The target was an HMA (heavy-metal-associated) domain-containing protein from an unclassified Collinsella, and the sequence used may represent just one domain of it.

Target sequence: MPHYPYSDELLIGGMSCCGCAQNVTNALNALDGIWATVTYTDHTACIRSKNPIDREVLEAAVRDAGYYVIKP

Starting nanobody (VHH) sequence: QVQLVESGGGLVQAGGSLRLSCTASGRTIDDFDVAWFRQAPGKEREFLATVFWHDDNTYYMDSVKGRFTISRDKGKNTVYLQMDSLKPEDTAVYYCTAHDASDPNAEYWGQGTQVTVSS

Structure prediction before any mutation:
């Protein structure tokens, strides 16, 4: 697998169930060069990427899925 | 639709404590994720802590973890930020925010309350 040297952590609002976490995961993993895991109980998305992370791109993907990022 | 008013700020000596309040009107705070931010002059706004609407779980930035505590009093429609072991670098205007958990675009901000920590 290609090495994913860049990382970020997002705090996700609006998730009310574990199915919501899957929706956010799917939305983030649709972005090219992004590998994301979303933990519903921690309200977090852990992001790894091949290229430097544009946080606004991540935030827009989350918002388009019906959720939002609480800015750390 | 919802209005947030922060209070409890003031002047305190280093090592001291303050409790900030964020009281909502117009709607109940029960269905909002509520967060605290701060902004010092000439600096970018900094996220500090949040309490989530669904499970009341909390999250803290490392810079305040163990010193600050966020809590919610649904009976008073209020969220608190208890700040202990205050340092001069905590000097800032503190804002509460409420985000409607069902609408990714519905975010509300209070006017802010000044906290000044003297050495």
């Amino acid at each position: 697998m290609p090495h994913y040297p860049y990382s970020d952590e997002l705090l996700i609002g609006g998730m009310s169930c574990c199915g919501c976490a899957q929706n956010v995961t799917n939305a983030l993993n649709a972005l090219d060069g992004i590998w994301a895991t979303v933990t519903y109980t921690d309200h977090t998305a852990c992001i790894r990427s091949k290229n430097p992370i544009d946080r606004e791109v991540l935030e827009a993907a989350v918002r388009d899925a019906g959720y939002y990022v609480i800015k750390p | 639709q919802v209005q947030l008013v922060e209070s409890g700020g003031g002047l305190v000596q280093a090592g001291g404590s303050l409790r900030l309040s964020c009281t909502a009107s117009g709607r109940t705070i029960d269905d909002f994720d509520v967060a605290w931010f701060r902004q010092a002059p000439g600096k970018e706004r900094e996220f500090l802590a949040t309490v989530f609407w669904h499970d009341d779980n909390t999250y803290y930035m490392d810079s305040v973890k163990g010193r600050f505590t966020i809590s919610r009093d649904k009976g008073k429609n209020t969220v608190y930020l208890q700040m202990d072991s205050l340092k001069p670098e905590d000097t800032a205007v503190y804002y509460c925010t409420a985000h409607d958990a069902s609408d990714p675009n519905a975010e509300y901000w209070g006017q802010g309350t000044q906290v000044t920590v003297s050495s």

The target's site combined strand residues Leu11 and His43, helical residues Tyr40, Thr41 and Arg63, and loops bearing Ser16 and the stretch around Tyr68 and Ile70. At the outset, binder Phe47, Phe52 and Tyr59 gathered around target Leu11, while binder Asp33 and His99 met target Tyr68. Numbering runs sequentially along each chain and follows no antibody scheme. All structures and binding effects described here were inferred by computation, not observed.

## Round 1: positions 54 and 101

His54Pro in CDR2 and Ala101Ser in CDR3 were together predicted to improve binding. Proline kept the histidine's contact with target Ser16 but gave up its hydrogen bond to Tyr40, while Ser101 only grazed target Gly14. Elsewhere, binder Asp33 gained a hydrogen bond to the Gly14 backbone, and binder Thr50 settled against target Ile70. Proline may have steadied its loop, although neither edit was tested alone. Both were carried forward.

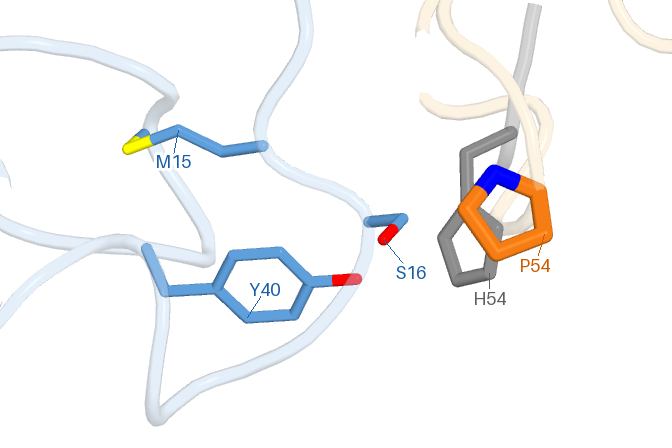
His54Pro near target Met15, Ser16 and Tyr40, with the old side chain gray, the new one orange and target residues blue. The close-ups each come from a single predicted structure, whose polar contacts are dashed; the text counts only contacts that most of the models share.

## Round 2: positions 54, 57 and 105

Pro54Glu, Asn57Asp and Asn105Gly made the design far less likely to bind, by the model. The replaced residues had touched target Ser16 and hydrogen-bonded to the Thr41 backbone and Arg63, respectively. No reliable pose emerged. Glycine could not supply a side-chain bond, and two new acids beside binder Asp55 may have crowded CDR2 with negative charge.

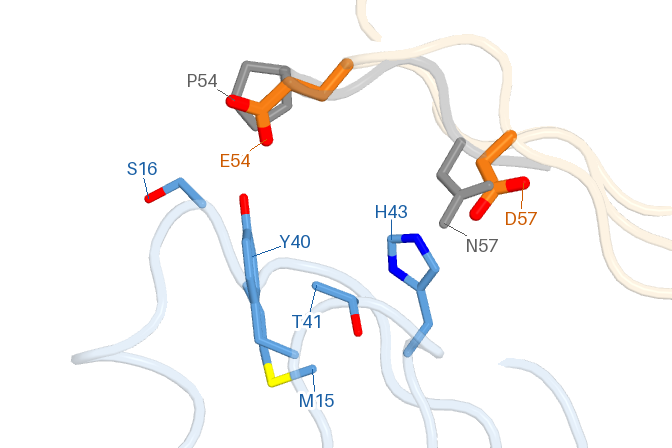
Pro54Glu and Asn57Asp with target Ser16, Tyr40, Thr41 and His43.

## Round 3: positions 54, 59 and 101

Pro54Ala, Tyr59Gly and Ser101Phe were predicted to be harmful. The variant could not be placed with confidence, so its contacts were unknown. Glycine removed the ring that had rested on target Leu11, a plausible cost, but a looser loop near target Ser16 or added bulk near Gly14 could also have contributed.

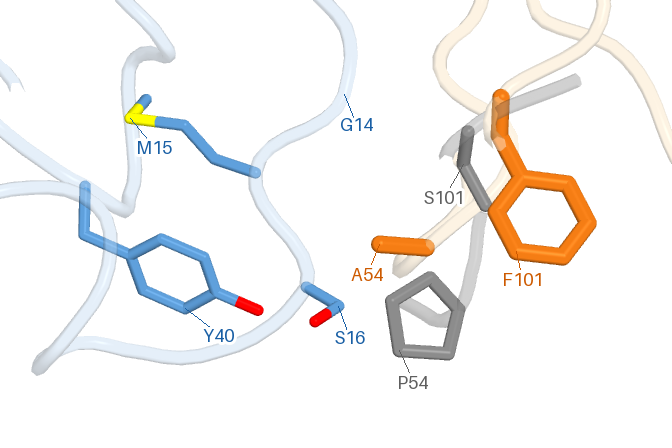
Pro54Ala and Ser101Phe with target Gly14, Ser16 and Tyr40.

## Round 4: positions 52 and 59

With Phe52Leu and Tyr59Lys in CDR2, the design was expected to be a weaker binder. Both rings had covered target Leu11, and Phe52 had also reached His43 and Ile70. The new arrangement was uncertain, but losing two aromatics at once may have left this largely hydrophobic patch poorly covered.

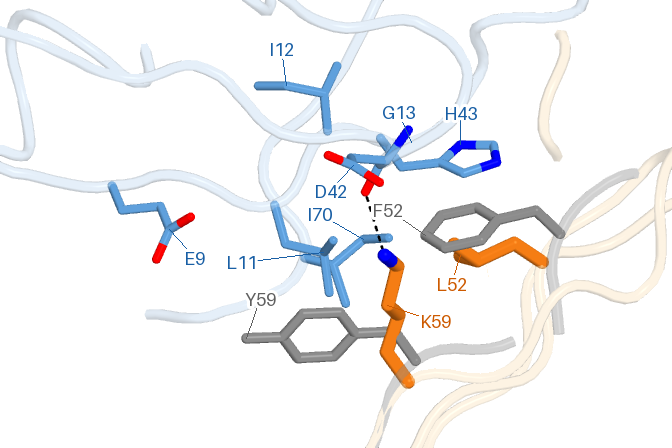
Phe52Leu and Tyr59Lys around target Leu11, His43 and Ile70.

## Round 5: positions 33, 59 and 101

Asp33Glu, Tyr59Phe and Ser101Arg were predicted to destabilize the complex. In CDR1, Glu33 preserved the hydrogen bonds to target Tyr68 and the Gly14 backbone and added contact with Gly13. Phe59 still lay on target Leu11, and Arg101, like the serine, merely brushed Gly14. These contacts did not explain the decline.

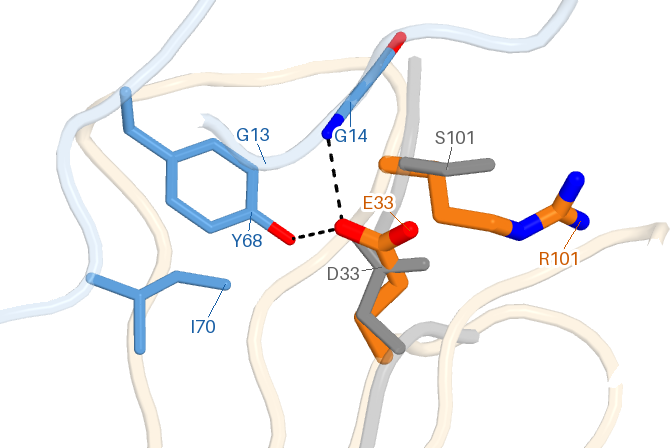
Asp33Glu and Ser101Arg beside target Gly13, Gly14 and Tyr68.

## Round 6: positions 54 and 105

Pro54Phe with Asn105Asp was predicted to impair binding. Locally both looked reasonable: Phe54 reached target Tyr40 as well as Ser16, and Asp105 turned a hydrogen bond with target Arg63 into a salt bridge. However, binder Phe47 and Thr50 both lost contact with target Ile70. That loss may have outweighed the gains, which also included binder Asp33 touching Ile70 and binder Tyr59 hydrogen-bonding to target Glu9. The round 1 variant remained the best design so far.

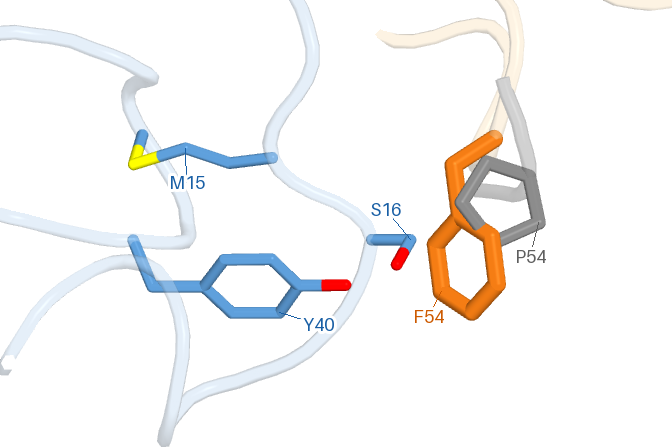
Pro54Phe beside target Met15, Ser16 and Tyr40.

## Round 7: positions 50, 59 and 104

Thr50Ser, Tyr59Lys and Pro104Val were predicted to stabilize the complex greatly. The smaller Ser50 left target Ile70 and only skimmed Leu11. Lys59 kept the contact with Leu11 and added a hydrogen bond to target Thr44, as suits a hydrocarbon chain with a polar tip. In CDR3, Val104 retained target Gly66 and Tyr67, trading proline's packing and backbone hydrogen bond with Arg63 for contact with Tyr68.

The binder's framework also engaged, Phe37 meeting target Ile70 and Pro72, and Arg45 meeting Pro72. Binder Phe47 left Pro72, and Asp55 and Asn57 lost their hydrogen bonds to target His43 and Thr41. No single edit could be credited, and all three were kept.

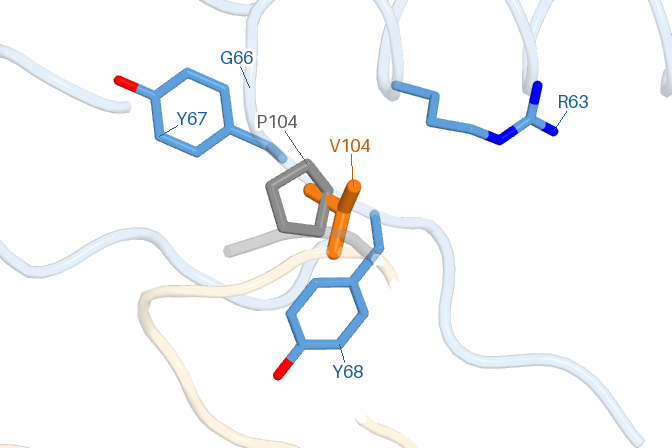
Pro104Val with target Arg63, Gly66, Tyr67 and Tyr68.

## Round 8: positions 59, 101 and 104

The reversions Lys59Tyr, Ser101Ala and Val104Pro were predicted to be harmless, leaving binding about the same. Tyr59 rested on target Leu11 and Thr44, Ala101 remained peripheral, and Pro104 regained target Arg63 at the expense of Gly66 through Tyr68. Binder Phe37 lost its hold on target Ile70 through Pro72, while Phe47 recovered Pro72. Ser50 was the only round 7 edit left, hinting that it mattered more than its slight contact suggested. The reversions were not adopted.

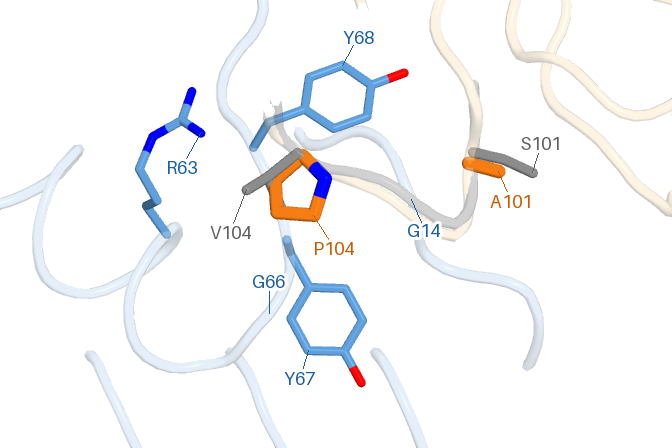
Val104Pro and Ser101Ala with target Gly14, Arg63 and Tyr68.

## Round 9: positions 54, 101 and 104

Pro54Asp, Ser101Glu and Val104Pro were expected to give a much weaker binder. No dependable structure was obtained. Since Pro104 had been tolerated in round 8, suspicion fell on the acids introduced near target Ser16 and Gly14. Carboxylates are costly to strip of water, and neither of those residues offered a compensating charge.

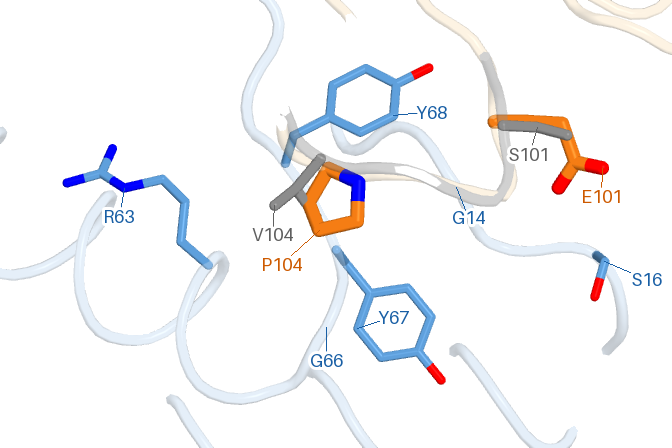
Val104Pro and Ser101Glu with target Gly14, Ser16, Arg63 and Tyr68.

## Round 10: positions 34, 105 and 107

Val34Leu, Asn105Asp and Glu107Leu made the design more likely to bind, by the model. Asn105 had by then no lasting partner, whereas Asp105 formed a salt bridge with target Arg63. Positions 34 and 107 made no persistent target contact before or after. Binder Trp53 gained target Ser16, and binder Phe37 lost Ile70. The charge pair was the most visible explanation, but it had not sufficed in round 6, and the leucines may have acted indirectly. This became the best design so far.

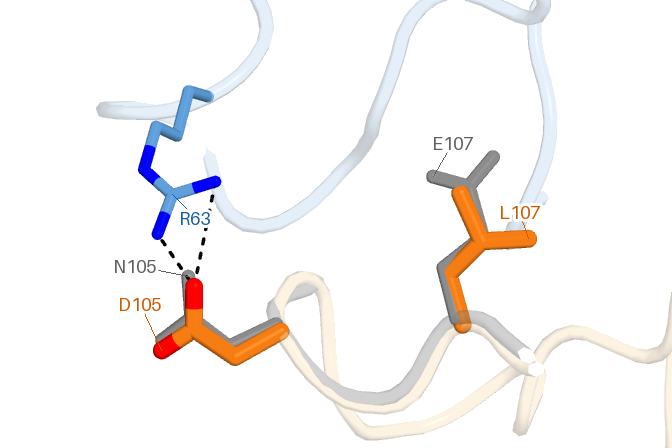
Asn105Asp and Glu107Leu with target Arg63.

## Round 11: positions 52, 55 and 104

Phe52Met, Asp55Leu and Val104Asn were predicted to impair binding severely. Phe52 had spanned target Leu11, Gly13, His43 and Ile70, Asp55 had hydrogen-bonded to Tyr40, and Val104 had lain along Arg63 and Gly66 through Tyr68. Without a trustworthy pose, the blame could not be divided among the lost ring, the lost hydrogen-bond acceptor and the newly polar position 104.

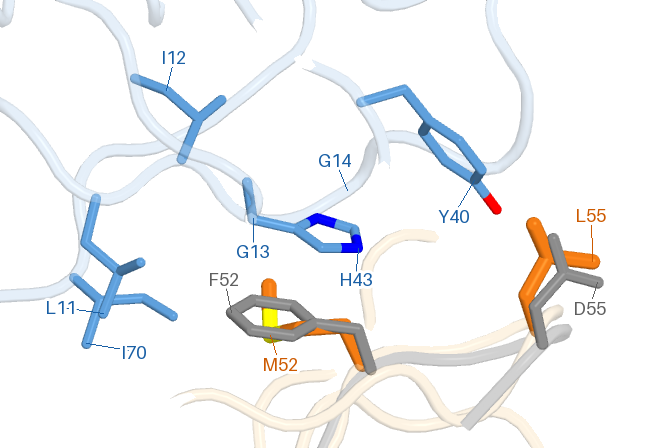
Phe52Met and Asp55Leu laid onto the earlier design's pose, near target Leu11, Tyr40, His43 and Ile70.

## Round 12: positions 33 and 100

Asp33Thr and Asp100Ser were predicted to be very harmful. Asp33 had hydrogen-bonded to both target Tyr68 and the Gly14 backbone, whereas Asp100 had scarcely reached Tyr68. The variant's placement was unresolved. Threonine probably could not bridge two loops as the carboxylate had, although Asp100 may also have helped shape CDR3.

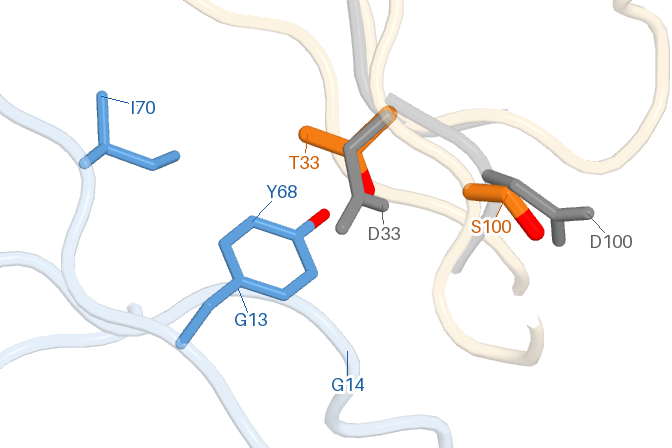
Asp33Thr and Asp100Ser overlaid on the earlier pose, near target Gly14 and Tyr68.

## Round 13: positions 57 and 105

Asn57Ser and Asp105Leu were predicted to destabilize the complex markedly. Position 57 exchanged contact with target Thr41 for a hydrogen bond to His43. Leu105 lost the salt bridge to target Arg63 and found no replacement, and neighbouring Val104 slipped off Arg63 and Gly66. This suggested that the charge pair helped hold CDR3 in place, though a cost from Ser57 could not be excluded.

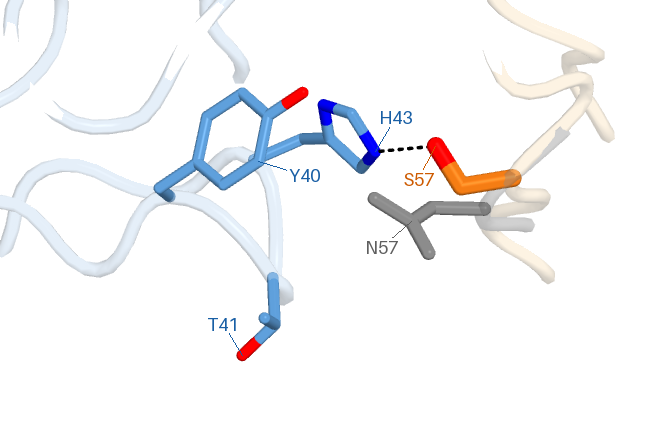
Asn57Ser beside target Tyr40, Thr41 and His43.

## Round 14: positions 50, 54 and 57

Ser50Arg, Pro54Gly and Asn57Asp left the design much less likely to bind, by the model. The old residues had sat by target Leu11, Ser16 and Thr41, and the new ones could not be located reliably. Arginine may have been too large and polar beside Leu11, and glycine may have loosened CDR2. Asp57 had also featured in round 2's decline.

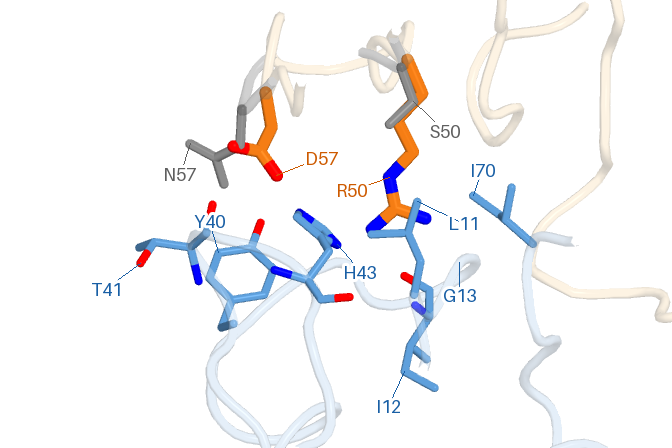
Ser50Arg and Asn57Asp superimposed on the earlier pose, near target Leu11, Thr41 and Ile70.

## Round 15: positions 33, 54 and 59

A variant with Asp33Asn, Pro54Leu and Lys59His was expected to be a far weaker binder. Its pose was uncertain. Asparagine replaced an acceptor oxygen with a donor group, possibly upsetting the bonds to target Gly14 and Tyr68. Proline's rigidity near target Ser16 and lysine's reach toward Thr44 were removed at the same time.

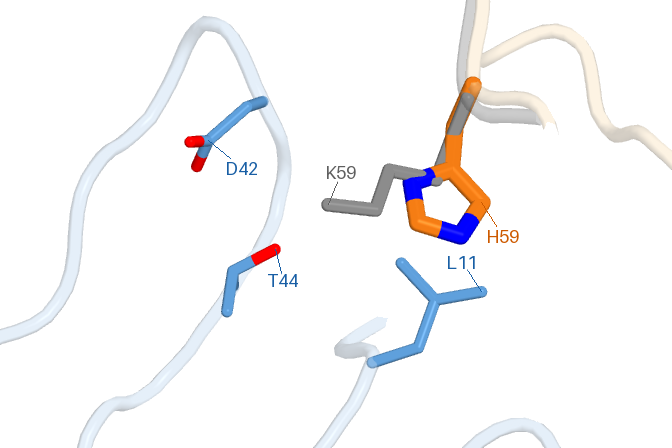
Lys59His laid onto the earlier pose, with target Leu11, Asp42 and Thr44.

## Round 16: positions 33, 50 and 57

Asp33Gln, Ser50Pro and Asn57Gly were predicted to impair binding sharply. No convincing complex emerged. Glutamine removed the carboxylate facing target Gly14 and Tyr68, glycine removed the side chain beside target Thr41, and proline may have distorted the binder's backbone near target Leu11.

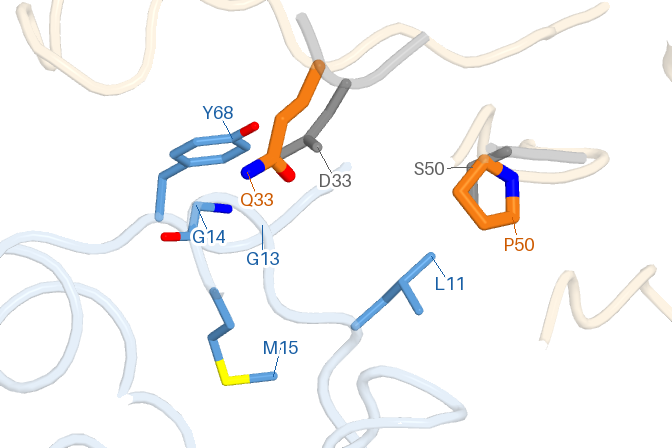
Asp33Gln and Ser50Pro overlaid on the earlier pose, with target Leu11, Gly14 and Tyr68.

## The final design and the target's preferences

The best design overall came from round 10 and was expected to be a far stronger binder than the start. It carried Val34Leu, Thr50Ser, His54Pro, Tyr59Lys, Ala101Ser, Pro104Val, Asn105Asp and Glu107Leu.

Final sequence: QVQLVESGGGLVQAGGSLRLSCTASGRTIDDFDLAWFRQAPGKEREFLASVFWPDDNTKYMDSVKGRFTISRDKGKNTVYLQMDSLKPEDTAVYYCTAHDSSDVDALYWGQGTQVTVSS

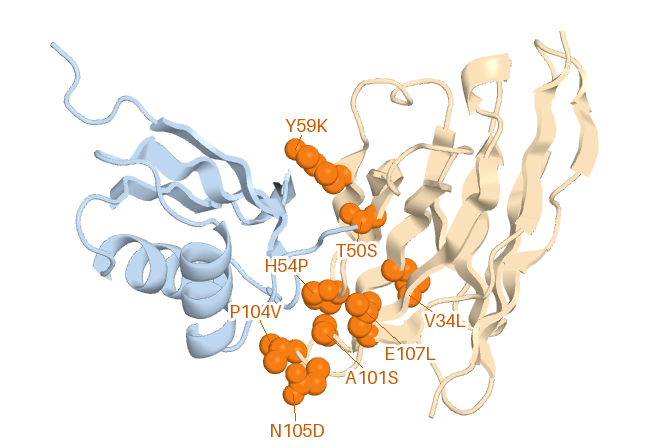
The final complex, with the target pale blue, the binder pale orange and side chains that differ from the start as orange spheres.

Because edits always came in groups, preferences at single positions remained inferences. The predictions favored aromatic cover of target Leu11 and Ile70 by binder Phe47 and Phe52, with Phe37 on target Lys71 and Pro72 and His99 on Tyr68. Around this core they favored a short acid at binder position 33, bridging target Gly14 and Tyr68, and another at 105, paired with target Arg63. Valine or proline served at 104. In CDR2 they favored a small serine at 50, proline at 54, the polar Asp55 and Asn57 facing target Tyr40 and Thr41, and lysine or tyrosine at 59 to lie across Leu11.

The predictions disfavored every combination that replaced binder Asp33, Phe52, Pro54, Asn57 or Asp105. They also went against variants with new acids at 54 or 57, arginine or proline at 50, or bulky or charged residues at 101.